An antibody Fv against a helix-turn-helix protein, edit by edit

An arginine stands on one helix of this binding site, offering a charged tip for a salt bridge and a long stem for packing. It belongs to our target, a helix-turn-helix domain-containing protein from Muribaculaceae. Every structure and outcome here is a model's prediction, with no experiment behind it.

Target: MRKFKGVAEPLGTGLSHEETLLLLNAGYDVGEIAATKGIKERTVYGHIAGLIRDDKLSDFSSVITREQYLRVMAVAKENPEEMYTILADEMPPGLPGVALAISDYLLRQKDK

Starting Fv: VH: QVQLQESGPGLVKPSETLSLTCTVSGFPVDFHNSHWVRQAPGKGLEWLGVILMTGNTHYNTPFTSRLTISVDTSKNQFSLKLSSVTAADTAVYYCARAVNGAFDHWGQGTLVTVSS VL: EIVLTQSPDFQSVTPKEKVTITCRASQSVDNNLHWYQQKPDQSPKLLIKHAMFLASGIPSRFSGSGSGTDFTLTINSLEAEDAATYYCQQGYSRPTTFGQGTKLEIK

Predicted starting complex, target first:
Amino acid sequence: MRKFKGVAEPLGTGLSHEETLLLLNAGYDVGEIAATKGIKERTVYGHIAGLIRDDKLSDFSSVITREQYLRVMAVAKENPEEMYTILADEMPPGLPGVALAISDYLLRQKDK
Amino acid sequence: QVQLQESGPGLVKPSETLSLTCTVSGFPVDFHNSHWVRQAPGKGLEWLGVILMTGNTHYNTPFTSRLTISVDTSKNQFSLKLSSVTAADTAVYYCARAVNGAFDHWGQGTLVTVSS
Amino acid sequence: EIVLTQSPDFQSVTPKEKVTITCRASQSVDNNLHWYQQKPDQSPKLLIKHAMFLASGIPSRFSGSGSGTDFTLTINSLEAEDAATYYCQQGYSRPTTFGQGTKLEIK
């Protein structure tokens, strides 16, 4: 059983979005979460995209850089239907899926 | 390195508009959520509202008709305007940054007194 | 809105003693519950984020526990500088809310 930094309890069985959220809230970055859980960064990005879609994660500064965020917003404005394809050429595997989730989340916040 | 600093008049007449600015350094206002919180003398903390990194705003229910929060990205500042003030609006006003719901950095606070 | 109720409102404590402050939420806030220290004429300072994680620069004598509706802040060996008012805050749901505060004094 793997141990979380700052938490004495052993890691639970299997992978879950809730475990990834816990580590994000503890201050771990994507690479640290991947190493701690013994999974790929792409898988961690998949968890993060799901958390954003479920409205459980709304601060993106620990997930992407400001430069990446501004790039996502520019592509969403100029080429929304090609966003995944464009970003896949520029970003690590899994991060384009997070970018789509971020874009969708921000659109939902404008409607609220 | 991260710093927030409130500025604005410390005395406002009843029925007028309270106007404050928060100057931010160490992070860009267009990449974090920026909040206003106040504290009446001797009382607890009261959340007023937020401007999200998108520019969208959300206000606490008692303030929805009187409160405007805005951002100036070019100056890395965000601002508060509270209209039609009364003595009940006398408080220390704080600006703060939130990360995933926690306020990790606060301004020093500025006392605003509403008095004739 | 989610109401946070702290207990006790006030506590007078001898140095080196263990202090426990509780915060009860009117509905679940998962782990999105945070603790702040506020000394007279100062802004609040984040102590504990997300129920159990120490904020940067906070001494290890502070700890937090709980999830859902019931949360605890513990100071394991009270220092004179810990005399302050303590607030819990939930960031789970808008409007974000604070507990009413717990004032700690040193005997």

Binder residues carry H: (heavy chain) or L: (light chain), and target residues have no prefix. Numbering is sequential along each chain.

At the start, H:D30 forms a salt bridge with that arginine, R66, and H:P28 rests against it. H:F31 lies among S61, I64, T65, R66 and Y69. H:M53 meets F60 and Y69, and H:T54 meets L106. H:N56 and H:N100 hydrogen-bond to the backbones of Q109 and D59, respectively. L:H50 leans on N25, and L:F53 on L22 and A26. Each variant is built from the current lead and compared with it.

1. What does H:A98S/L:R94K, in CDR-H3 and CDR-L3, do? It is computed to be favorable and becomes the current lead. The serine grazes D59 as the alanine does, the lysine gives up the arginine's faint contact with Q109, and H:N56 loses its hydrogen bond. These contacts do not explain the gain.

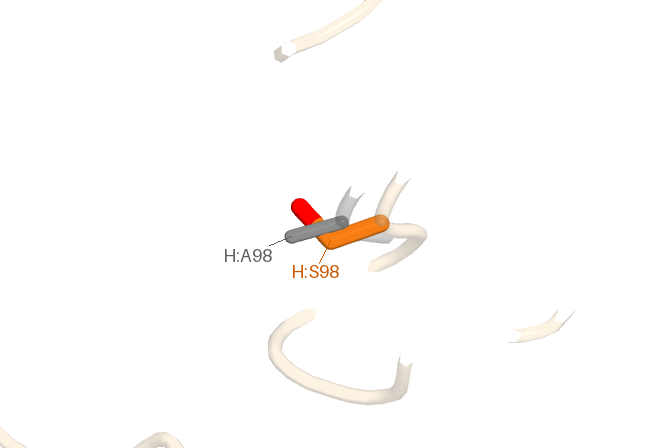
H:A98S has no target residue near enough to draw; close-ups show old side chains gray, new ones orange and target residues blue. The close-ups each come from a single predicted structure, whose polar contacts are dashed; the discussion ignores those that don't recur across predictions.

2. How does L:F53M, in CDR-L2, fare? Predicted binding is much weaker, and the current lead stays. The phenylalanine covers L22 and A26, whereas the methionine variant cannot be placed reliably on the target. A flexible chain probably replaces a flat, rigid ring poorly here, although both are hydrophobic.

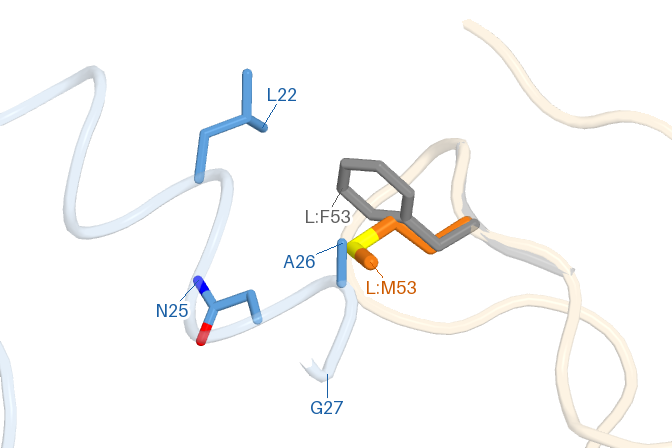
L:F53M beside target L22, N25, A26 and G27.

3. What follows from H:D30T/H:S98R/L:K49N, spanning CDR-H1, CDR-H3 and the light framework? The set is predicted to be highly damaging and is dropped. Threonine cannot keep the salt bridge to R66, arginine adds bulk near D59, and asparagine shortens a side chain that brushes N25, A26 and G27. With no dependable complex, the cause remains open.

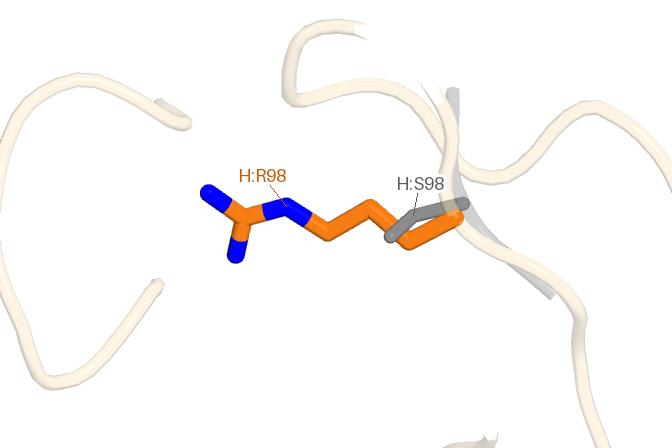
H:S98R, with no target residue close enough to show.

4. And H:F31M/H:N100H, in CDR-H1 and CDR-H3? The pair is computed to be strongly unfavorable and is set aside. It replaces both the ring lying between S61 and Y69 and the residue that makes a backbone hydrogen bond with D59. The new binding geometry is uncertain, and either edit could be responsible.

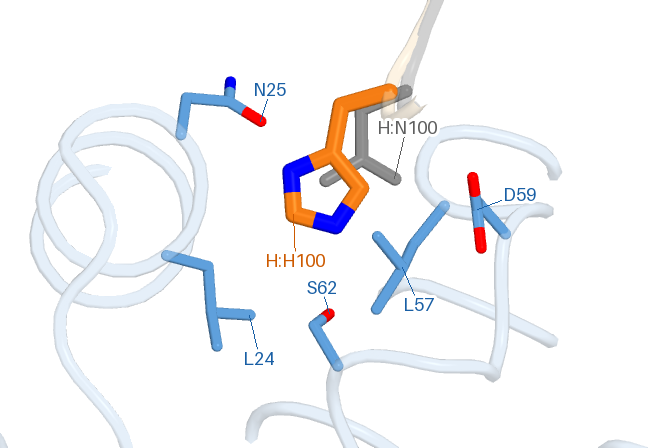
H:N100H with target L24, N25, L57, D59 and S62.

5. What happens with H:S98G/L:F53Y? Predicted binding is far weaker, so neither edit is kept. Glycine may loosen CDR-H3 near D59, while tyrosine adds a polar hydroxyl to the ring facing nonpolar L22 and A26. Both explanations are inferences, since no trustworthy bound structure emerges.

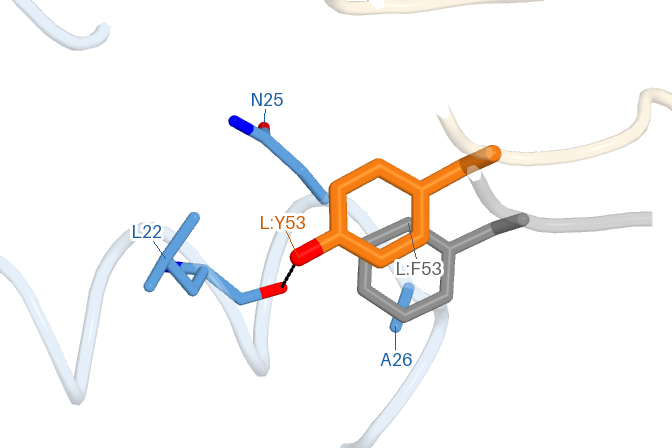
L:F53Y next to target L22, N25 and A26.

6. Where does L:D30E, in CDR-L1, leave the design? It is predicted to be tolerated, with essentially no change, and the current lead keeps its aspartate. Neither acid holds a steady contact with the target. Elsewhere, L:K49 settles against A26 without evident benefit.

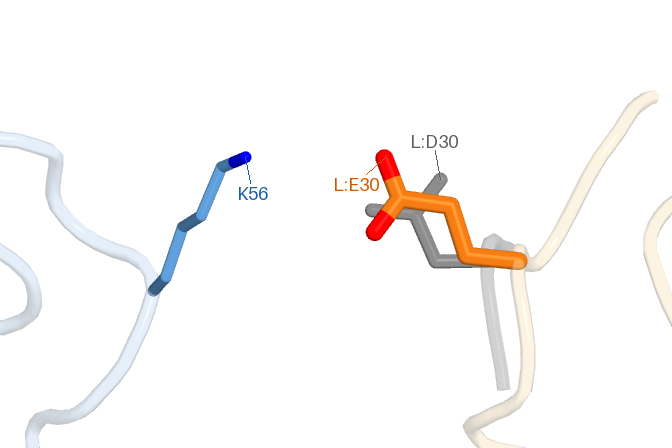
L:D30E and target K56.

7. What is the effect of H:F31Q, in CDR-H1? It is predicted to be severely damaging and is discarded. Phenylalanine fits against S61, I64, T65, R66 and Y69, but with glutamine the Fv has no well-defined placement. A polar amide likely cannot supply the broad nonpolar face this patch accommodates.

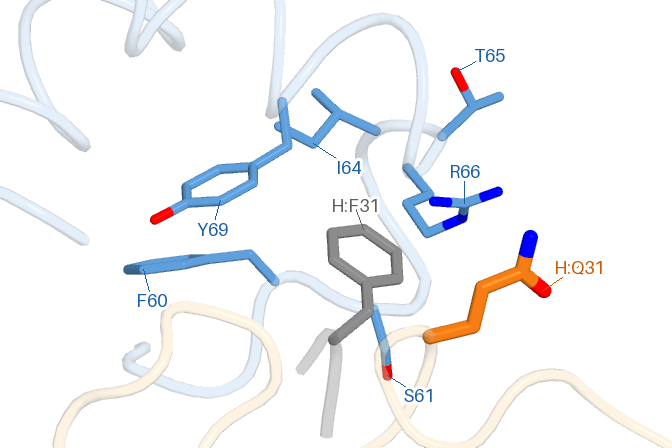
H:F31Q among target F60, S61, I64, T65, R66 and Y69.

8. What about H:F31M alone? It is computed to be strongly unfavorable, and phenylalanine stays. The docking is again unresolved, so this edit needs no help from H:N100H to do harm. Taken with glutamine, methionine suggests that the patch around I64 and Y69 needs the ring's shape as well as its hydrophobicity.

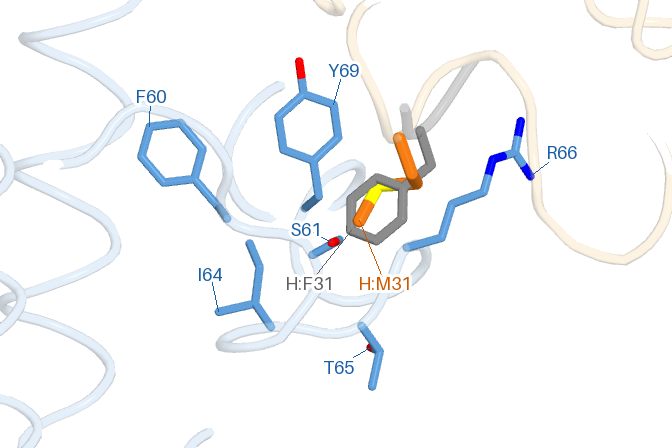
H:F31M with target residues including S61, I64, R66 and Y69.

9. How does H:P28N/H:D30P/L:F53W compare? Its predicted binding is much weaker, and the current lead holds. Both CDR-H1 edits replace partners of R66, one removing the salt bridge, while tryptophan enlarges the ring at L22 and A26. No reliable complex is available to separate these effects.

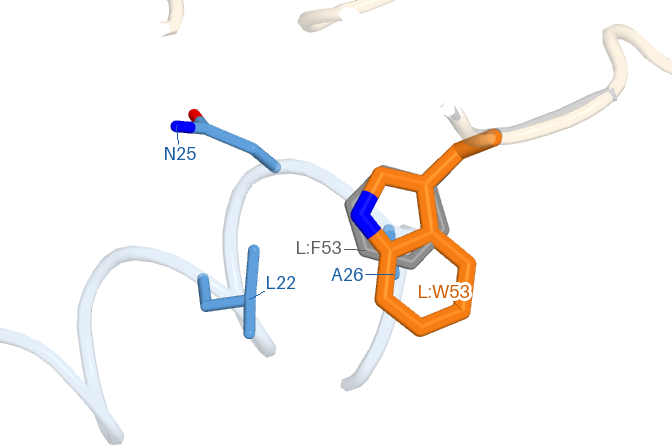
L:F53W alongside target L22, N25 and A26.

10. What does H:S34V, in CDR-H1, bring? It is predicted to be advantageous and joins the current lead. Neither serine nor valine consistently touches the target, so contacts offer no explanation. The branched, nonpolar valine might support the loop from within the antibody.

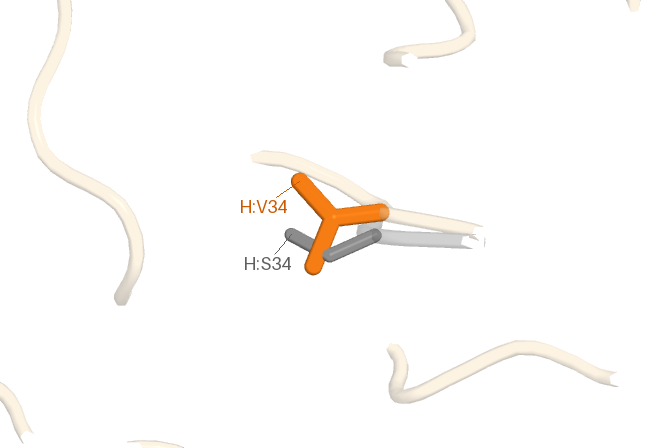
H:S34V, with no target residue in drawing range.

11. What comes of H:T54D/H:N56G/H:S98A, in CDR-H2 and CDR-H3? The combination is computed to be unfavorable and is left behind. Aspartate keeps threonine's packing against L106 and adds a salt bridge to K110. Glycine loses a glancing contact with Q109, which H:H58 now meets, and alanine still skims D59. A charge beside leucine, a looser loop or the lost serine may outweigh the new contacts.

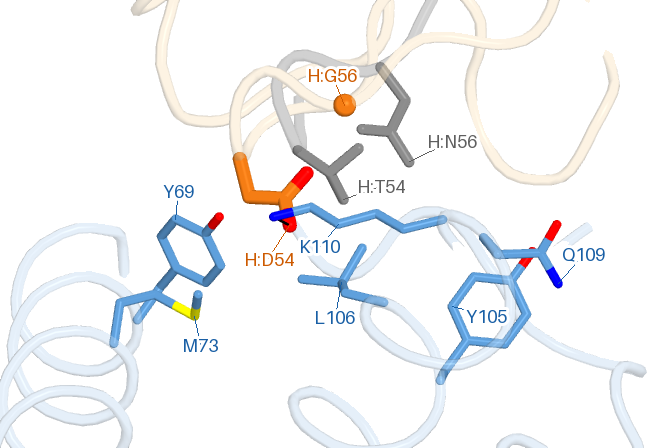
H:T54D/H:N56G with target residues including Y69, L106, Q109 and K110.

12. How does the design respond to H:V99I/L:L54R/L:P95I, in CDR-H3, CDR-L2 and CDR-L3? Predicted binding is stronger, and all three edits enter the current lead. The larger isoleucine retains valine's light touch on D59 and just reaches S61. Neither light-chain position has a lasting target contact before or after. So small a change explains little, and no single edit can take the credit.

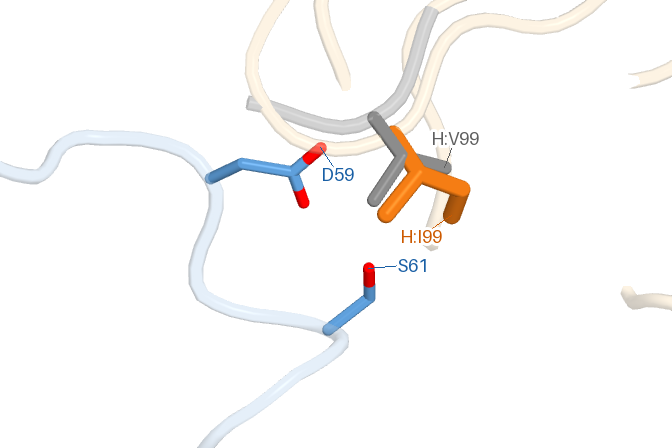
H:V99I near target D59 and S61.

13. What does H:P28E do in CDR-H1? Predicted binding is about the same, and the edit is not carried forward. Glutamate lies against R66 as proline does, without forming a salt bridge. Opposite charges can be neighbors without a computed gain.

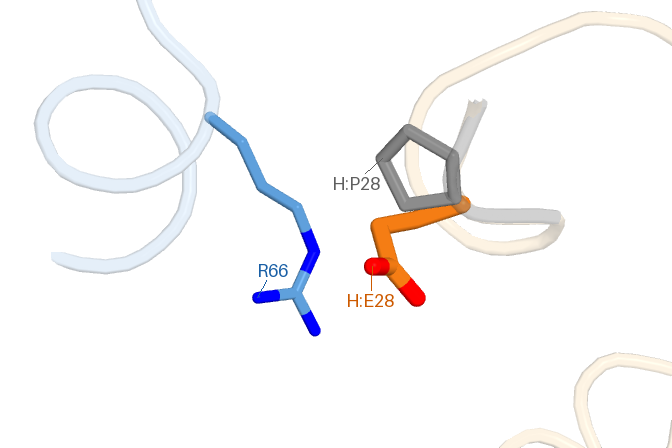
H:P28E beside target R66.

14. And H:N33Q/L:F53Y, in CDR-H1 and CDR-L2? The pair is predicted to be very damaging and is dropped. Glutamine brushes S58 as well as D59. The current lead's phenylalanine covers L22, N25 and A26, but tyrosine retains only A26. New hydrogen bonds (H:N100 to S62, L:H50 to N25) and a salt bridge (L:D30 to K56) do not compensate. Lost ring packing is a plausible cause, consistent with variant 5, though tyrosine is never tested alone.

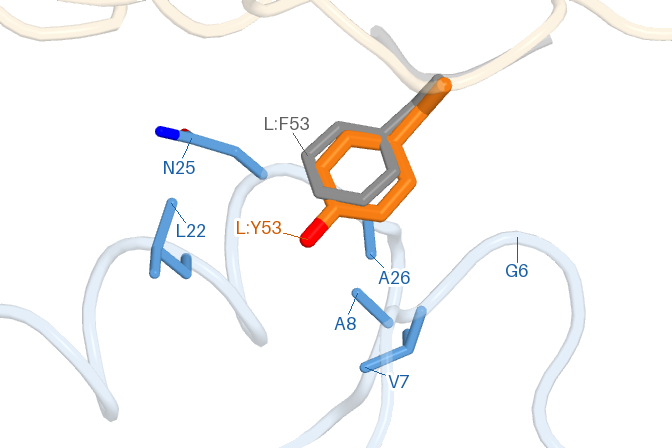
L:F53Y with target G6, V7, A8, L22, N25 and A26.

15. What results from H:D30W/H:F31Q/H:H32Y, consecutive edits in CDR-H1? They are computed to be highly unfavorable, and the current lead stands. They replace the acid paired with R66, the phenylalanine next to it and a histidine resting on S61, leaving no credible bound arrangement. H:F31Q is already predicted to be damaging alone, so this says little about its companions.

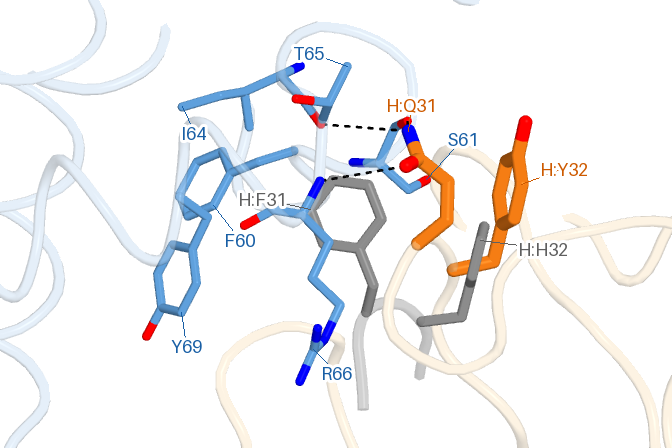
H:F31Q/H:H32Y among target F60, S61, I64, T65, R66 and Y69.

The best design overall is variant 12, with far stronger predicted binding than the start. It carries H:S34V/H:A98S/H:V99I and L:L54R/L:R94K/L:P95I.

Final Fv: VH: QVQLQESGPGLVKPSETLSLTCTVSGFPVDFHNVHWVRQAPGKGLEWLGVILMTGNTHYNTPFTSRLTISVDTSKNQFSLKLSSVTAADTAVYYCARSINGAFDHWGQGTLVTVSS VL: EIVLTQSPDFQSVTPKEKVTITCRASQSVDNNLHWYQQKPDQSPKLLIKHAMFRASGIPSRFSGSGSGTDFTLTINSLEAEDAATYYCQQGYSKITTFGQGTKLEIK

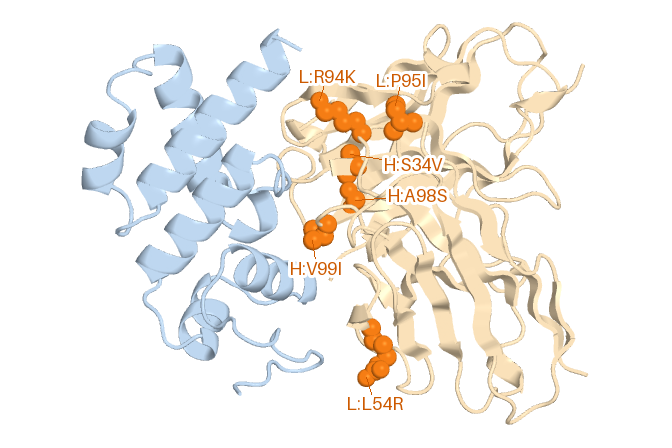
The whole final complex, with the target pale blue, the binder pale orange and side chains that differ from the start as orange spheres.

What does this target want from a binder? The predictions most clearly favor two phenylalanines: H:F31 against S61, I64, T65, R66 and Y69, and L:F53 against L22, N25 and A26. They also favor keeping an acid at H:D30 for R66, although that position changes only alongside others.

Around these, the modelled interface uses H:M53 on F60 and Y69, H:T54 on L106, H:H32 on S61, L:H50 on N25 and a backbone hydrogen bond between H:N100 and D59. L:K94 hydrogen-bonds to Q109 in the final model, though it sits near the like charge of K112. H:P28 accepts glutamate, and valine is preferred to serine at H:34.

The predictions argue against methionine at either phenylalanine and glutamine at H:31, and less directly against tyrosine or tryptophan at L:53. Extra salt bridges and hydrogen bonds do not guarantee a computed gain. The favored course is to preserve the aromatic packing and vary positions at the edge of the interface or behind it.